# Side-chain swaps in a minibinder against a HicB-like antitoxin domain

The target, a HicB-like antitoxin domain-containing protein from Campylobacterota: MIKDLEYYTALDYDIAVRALDESEGGGFLAYYVDMPFLMGDGETKEEAIKDVKSAFEVYVASALKHNDRIVEPKHQTMAKRLNITLPNYLLEKIDAYTKNHNITRSAFIQQASKQLLQMQS

The starting minibinder, 82 residues long: GPDDPDVWAENADLFLAISGKLKALRKAMEASKSEKEILEIFQEGMALIDKKLADPELSLVRSVWKSVFEKTYKEPIEKLNS

Backbone model:
């Protein structure tokens, strides 16, 4: 019920880390994947991660003070956008099926995937 | 709204560009031995945030980045403040 700093600090946010080139000042940049405006840096990956976690605490404290919504980590059930390539003949058959059944390509792929995975149980 | 993932994705290049400039300013503050110079560099970074993140939809991001930049400013000042 009460979502305070301790609550958000315990959530499993993803942090991305990459090297910075000389024009960017060198070292490493770390940022929260779900909130990429939260950035930190350091001479090592560990230091960059520590820095961005410190920025996260500043952000959460400010957001709580102002009653602003804080994005929580994406869960496995959240939809992901995929880019895939299919042979034309297969895509034509899928599009004919989805039109005939009034469903989307995404719905077709989800249904087909669930059916295949369940058939192996 | 201001926590919309699409707004953040649409502005990712902007955020990275500003972050790099702020990092350079932080390094300049850390290298300075003058409180006056440190304050001037700090004010430059705050103005950059205000200018580059002026879009009303980015007001939360702007506020957070100013708070974080203010935190990184205090450390060089504390080292000189004795």
């Amino acid at each position: 019920m009460i979502k305070d700093l301790e609550y958000y600090t315990a959530l499993d946010y993803d942090i991305a880390v990459r090297a910075l080139d000389e024009s960017e000042g060198g070292g490493f940049l770390a940022y929260y994947v779900d909130m990429p405006f939260l950035m930190g840096d350091g001479e090592t990956k560990e230091e960059a991660i520590k820095d961005v976690k410190s920025a996260f605490e500043v952000y959460v404290a400010s957001a709580l003070k102002h009653n602003d919504r804080i994005v929580e980590p994406k869960h496995q059930t959240m939809a992901k956008r995929l880019n895939i390539t299919l042979p034309n003949y297969l895509l034509e058959k899928i599009d004919a099926y989805t039109k005939n059944h009034n469903i989307t390509r995404s719905a077709f792929i989800q249904q087909a995937s669930k059916q295949l995975l369940q058939m192996q149980s | 709204g201001p926590d919309d993932p699409d707004v953040w994705a649409e502005n990712a290049d902007l955020f990275l560009a500003i972050s790099g400039k702020l990092k350079a300013l932080r390094k300049a503050m850390e290298a300075s031995k003058s409180e006056k110079e440190i304050l001037e560099i700090f004010q430059e970074g705050m103005a950059l945030i205000d200018k580059k993140l002026a879009d009303p939809e980015l007001s939360l991001v702007r506020s957070v980045w100013k708070s974080v930049f203010e935190k990184t400013y205090k450390e060089p000042i504390e080292k000189l403040n004795s």

The site spans a target loop carrying P36 and F37, strand residues L29 and M39 to D41, and a helical face from D51 to H66, followed by loop residues D68, R69 and V71. Binder helix 1 runs across the F37 loop and the strands, while helix 3 meets F37 and the helical face. All structures and outcomes here are computed rather than measured, and may be mistaken.

Each variant is built on, and compared with, the best design so far, called the baseline.

## Around the target's F37 loop

The first variant combines W8->Y, L60->Y and V64->I, and is predicted to be tolerated, with no net gain. Binder Y8 rests on target P36 and F37 as the tryptophan does, and I64 keeps the valine's contacts with target F37 and Y59. Binder Y60 reaches target Y59 and hydrogen-bonds to D68, but the starting design remains the baseline.

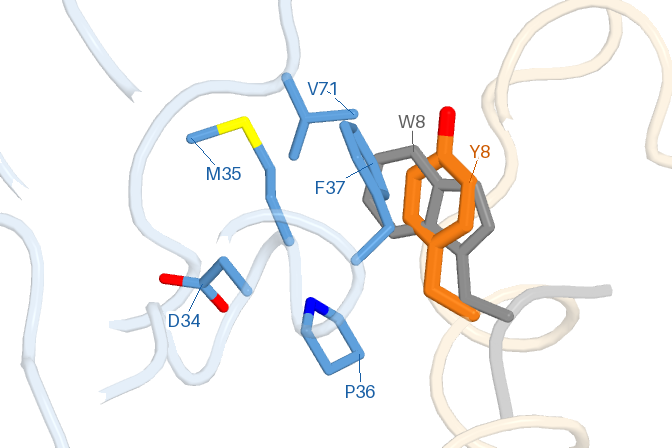
W8->Y beside target P36, F37 and V71, with the old side chain gray, the new one orange and target residues blue. Dashes in these pictures mark polar contacts in a single prediction; the description keeps to bonds found in a majority of the models.

For D3->N, F15->N and L60->D, the predicted effect is negative. In the baseline, binder D3 pairs with target R69, and F15 lies against target F37 and M39. The variant cannot be placed reliably, so its contacts are unknown. Making hydrophobic positions polar could hurt, as could removing the charge at position 3.

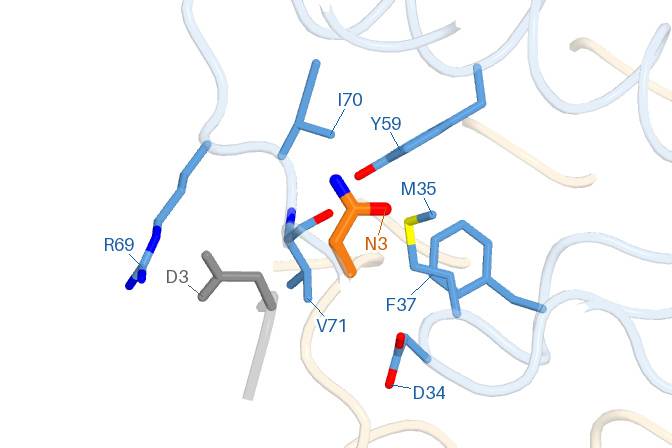
D3->N near target R69 and V71, with the variant laid onto the earlier design's pose.

## The target's strands and the flanks of the site

S19->F, on its own, is predicted to stabilize the complex greatly. The serine only grazes target L29 and M39, whereas the phenyl ring lies across L29, M39, G40 and D41. In this background, covering that strand surface seems to outweigh the loss of the salt bridge from binder R26 to target D51. This variant becomes the baseline.

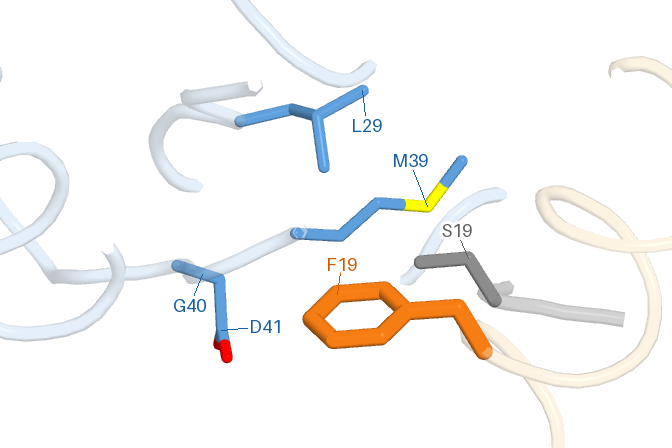
S19->F with target L29, M39, G40 and D41.

F19->V has a strongly negative predicted effect. Valine still meets target L29, M39 and D41 but misses G40, and binder W8 slips off target M35 and V71. A short, branched side chain apparently cannot stand in for the broad ring here, although it too is hydrophobic. F19 stays.

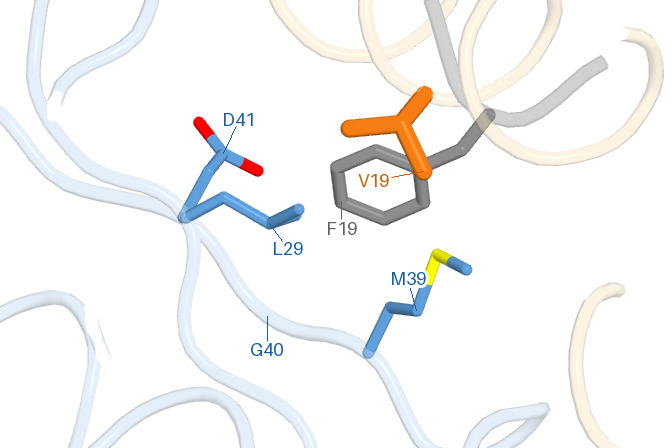
F19->V with target L29, M39, G40 and D41.

Together, P5->Q, R26->H and V61->L are predicted to be very damaging. Binder Q5 gains a hydrogen bond to target K74, H26 gives up the arginine's salt bridge to target D41, and L61 sits on target F37 as the valine does. The lost charge pair and the extra bulk at 61 are both candidates, and this variant cannot separate them.

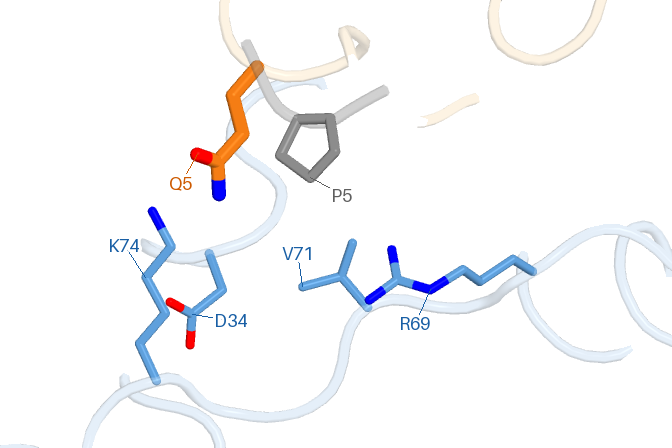
P5->Q near target D34, R69, V71 and K74.

The variant with G20->L, S63->R and P76->I is predicted to be advantageous. Binder L20 reaches target E24, where glycine has no lasting contact. Binder R63 replaces a marginal touch with hydrogen bonds to target S62 and H66 and a salt bridge to D68, while position 76 stays off the interface. Arginine's reach and charge suit this polar edge, though no swap is isolated. All three enter the baseline alongside F19.

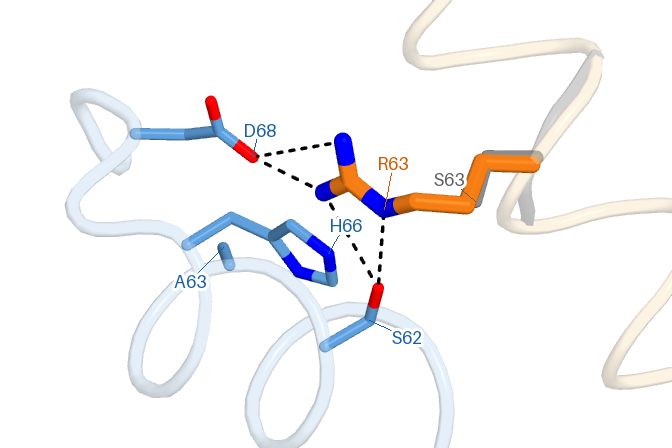
S63->R with target S62, A63, H66 and D68.

Combining D4->A, K23->L and L60->V is predicted to destabilize the complex. Binder K23 hydrogen-bonds to the backbone of target G25 and G26, which a leucine side chain cannot do, and L23 touches only target D41. Binder V60 keeps target D68 but loses F37 and Y59, while position 4 remains peripheral. Either set of lost contacts could explain the result.

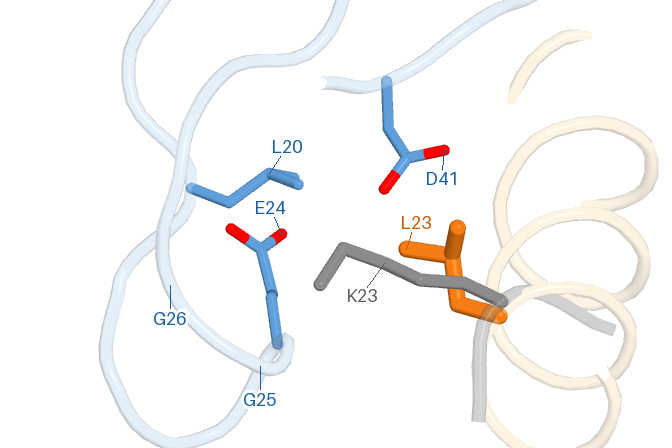
K23->L with target L20, E24, G25, G26 and D41.

## Helix 3 and the partners along helix 1

The single swap V61->F is predicted to be severely damaging. Both side chains lean on target F37, so that contact does not explain the drop. Binder D3 and W8 also change their contacts, which may mean that the larger ring fits only by nudging the binder out of position.

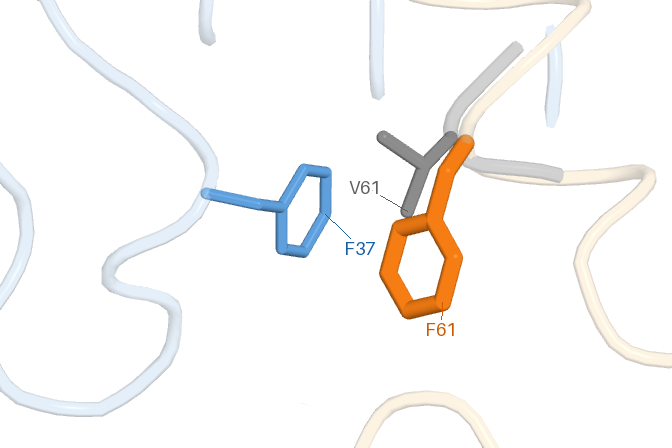
V61->F beside target F37.

With D3->N, F19->Y and W65->T, the predicted effect is neutral. Binder Y19 covers the same strand patch and adds hydrogen bonding to target D41, while N3 keeps a bond to the backbone of target R69. Binder T65 loses the tryptophan's packing and hydrogen bond with target F37. Gains and losses may cancel, or each may be small, and the baseline is unchanged.

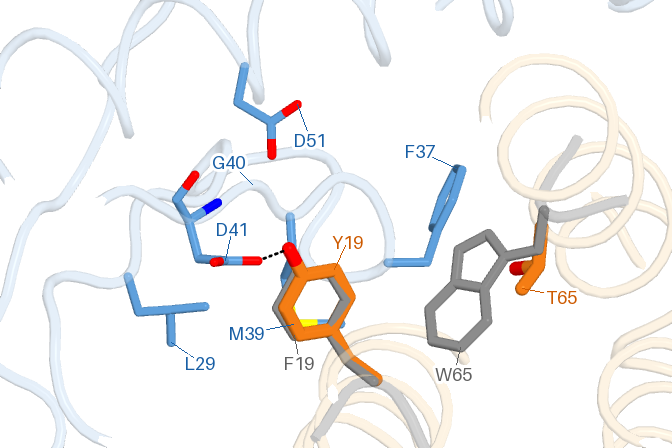
F19->Y and W65->T with target L29, F37, M39 and D41.

D3->Y, A31->K and L60->F have a negative predicted effect. Binder Y3 trades target R69 for D68, F60 keeps target Y59 and D68 but leaves F37, and K31 does not engage. Binder R63 also loses its hydrogen bond to target H66, so the new rings may be crowding this corner.

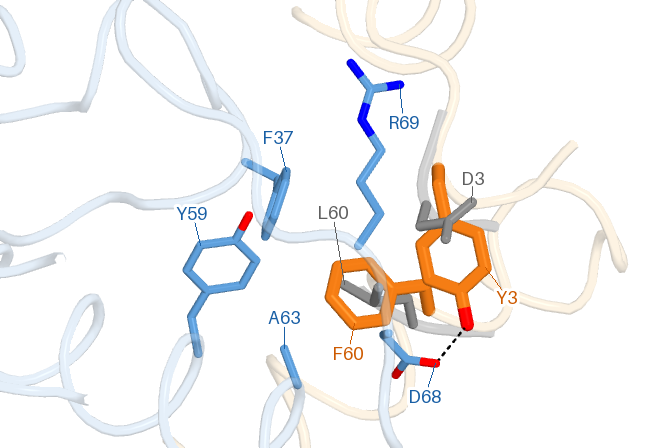
L60->F and D3->Y with target F37, Y59, D68 and R69.

A variant carrying I18->V, W65->T and T72->I is predicted to be tolerated, without displacing the baseline. Binder positions 18 and 72 have no persistent target contact before or after, and T65 again lets go of target F37. W65 thus seems to contribute less than its contacts suggest, although a regained salt bridge from binder K23 to target D41 may compensate.

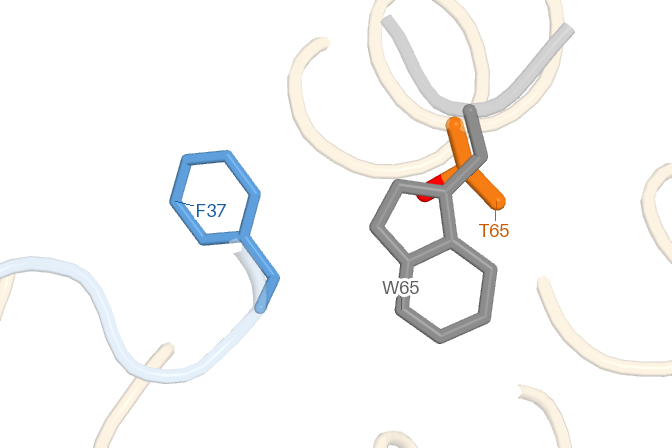
W65->T beside target F37.

R26->K alone is also predicted to be tolerated. The arginine forms salt bridges with target D41 and D51, while the shorter lysine hardly reaches either. Those close pairings appear dispensable, at least while a positive charge stays nearby. The baseline keeps R26.

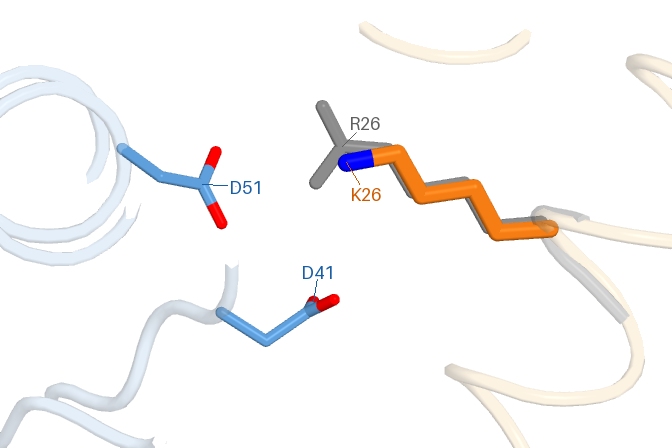
R26->K with target D41 and D51.

For A9->E, F19->S and W65->A, the prediction is essentially unchanged. Binder position 9 still only skims target P36, S19 retains just M39 of the target's strand patch, and A65 leaves target F37. Given the earlier large effect of F19, this is surprising, and the contacts do not account for it. The ring's value seems to depend on context, which now includes binder L20, R63 and a small residue at 65. The baseline stands.

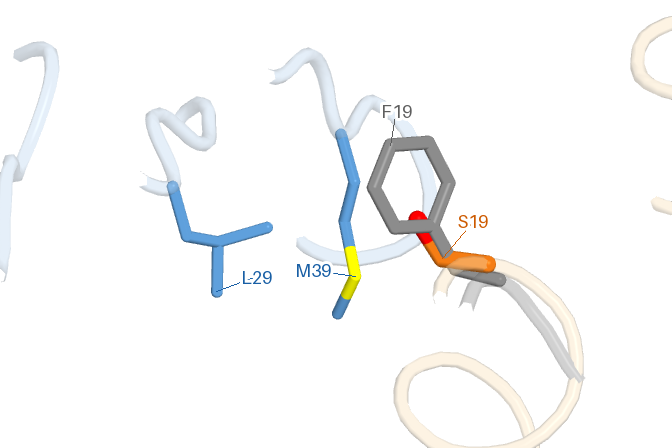
F19->S with target L29 and M39, the old binder laid onto the new pose.

## The binder's N-terminal loop and the start of helix 1

D3->E, A9->L and A12->K are together predicted to be neutral, and are not carried forward. Binder E3 keeps a hydrogen bond to the backbone of target R69 and, like the aspartate, sits near the similarly charged D68. Binder K12 now rests on target P36, which L9 merely brushes. This rim appears to accept longer side chains without rewarding them.

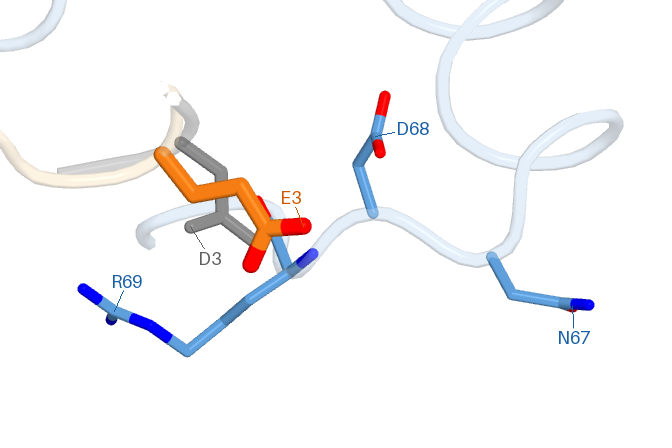
D3->E with target N67, D68 and R69.

When D3->E comes with L16->P and V68->A, the variant is predicted to be damaging. Binder E3 keeps a backbone hydrogen bond to target R69, and P16 still touches target M39, but A68 loses the valine's hold on target A55 and V58. Proline also tends to distort a helix. Since E3 is tolerated in the previous variant, the other two swaps are the likelier causes.

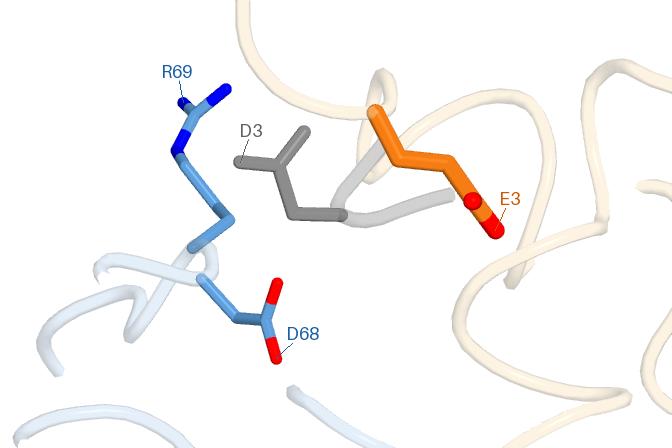
D3->E with target D68 and R69.

The predicted effect of D3->K, F15->W and R26->G is negative. Binder K3 largely withdraws from target R69, which shares its charge, and G26 abandons target D41 and D51. Binder W15 spreads from target F37 onto P36 and M39, but wider coverage need not mean a better fit. Any of the three swaps could contribute.

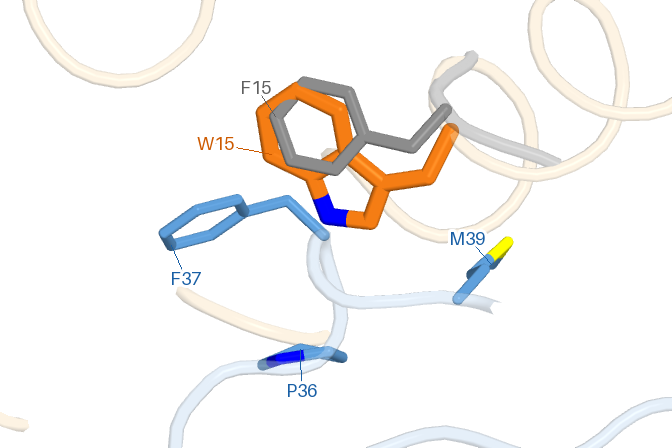
F15->W with target P36, F37 and M39.

F15->Y by itself is predicted to destabilize the complex. Like tryptophan, tyrosine extends from target F37 to P36 and M39, so the problem is not lost contact. One reading is that this nonpolar patch poorly accommodates a larger ring bearing a polar group.

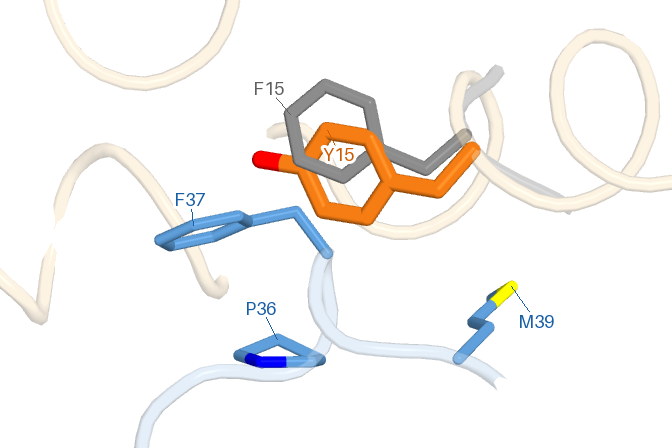
F15->Y with target P36, F37 and M39.

The combination of L16->R, W65->T and S67->E is predicted to be tolerated. Binder R16 moves from target M39 to L29, close to the positive charge of target R18. Binder T65 again loses target F37, while E67 exchanges a glancing contact with target V58 for a hydrogen bond to S62. These effects may offset one another, and the baseline holds.

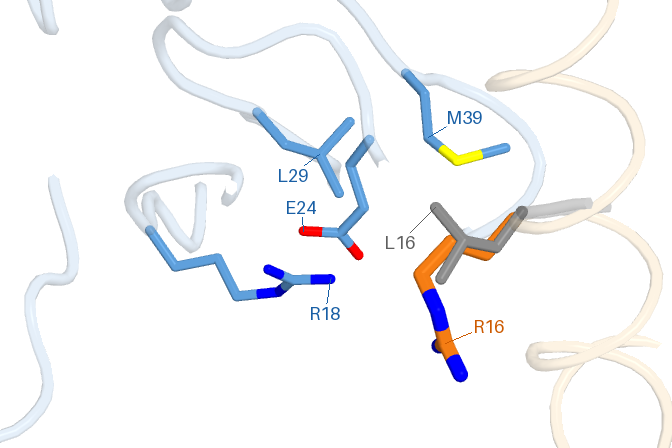
L16->R with target R18, E24, L29 and M39.

W8->I is predicted to destabilize the complex sharply. The indole spans target M35, P36, F37 and V71, whereas isoleucine reaches only P36. Since tyrosine is tolerated here in the first variant, the loop probably needs a broad aromatic face more than it needs tryptophan specifically.

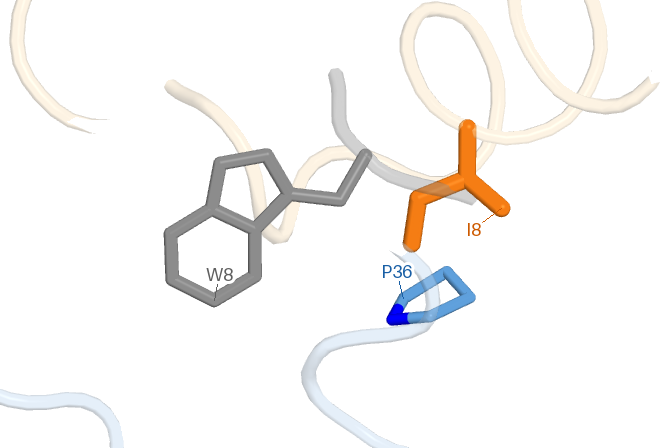
W8->I beside target P36, with the old binder laid onto the new pose.

## The interface as a whole

The best design carries S19->F, G20->L, S63->R and P76->I, which together are predicted to stabilize the complex greatly relative to the start.

Its sequence is: GPDDPDVWAENADLFLAIFLKLKALRKAMEASKSEKEILEIFQEGMALIDKKLADPELSLVRRVWKSVFEKTYKEIIEKLNS

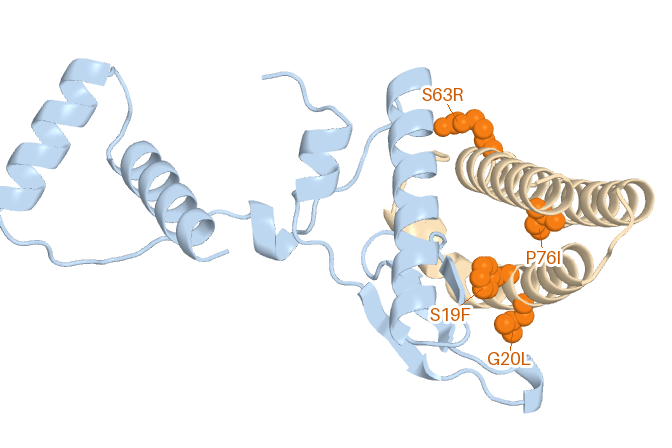
The whole final complex, with the target pale blue, the binder pale orange and the side chains that differ from the start as orange spheres.

The predictions favor a binder that surrounds the target's F37 loop and neighboring strands with nonpolar side chains of well-matched size. Single swaps give the clearest evidence, pointing to an aromatic ring at binder position 8, phenylalanine at 15 and a compact valine at 61. They also favor phenylalanine at 19, although tyrosine and even serine are tolerated there in combinations that replace W65.

Around that center, on the weaker evidence of grouped swaps, the predictions favor binder R63 facing target S62, H66 and D68, and binder L20 against target E24. They also lean toward keeping binder K23 for the target's glycine loop, a positive charge at 26, and L60 and V68 along the target's helical face. Binder W65 appears replaceable despite its contacts.

What they disfavor most clearly is a branched aliphatic residue in place of the ring at 8 or 19, a bulky ring at 61 and an added hydroxyl at 15. Proline within helix 1 is also suspect.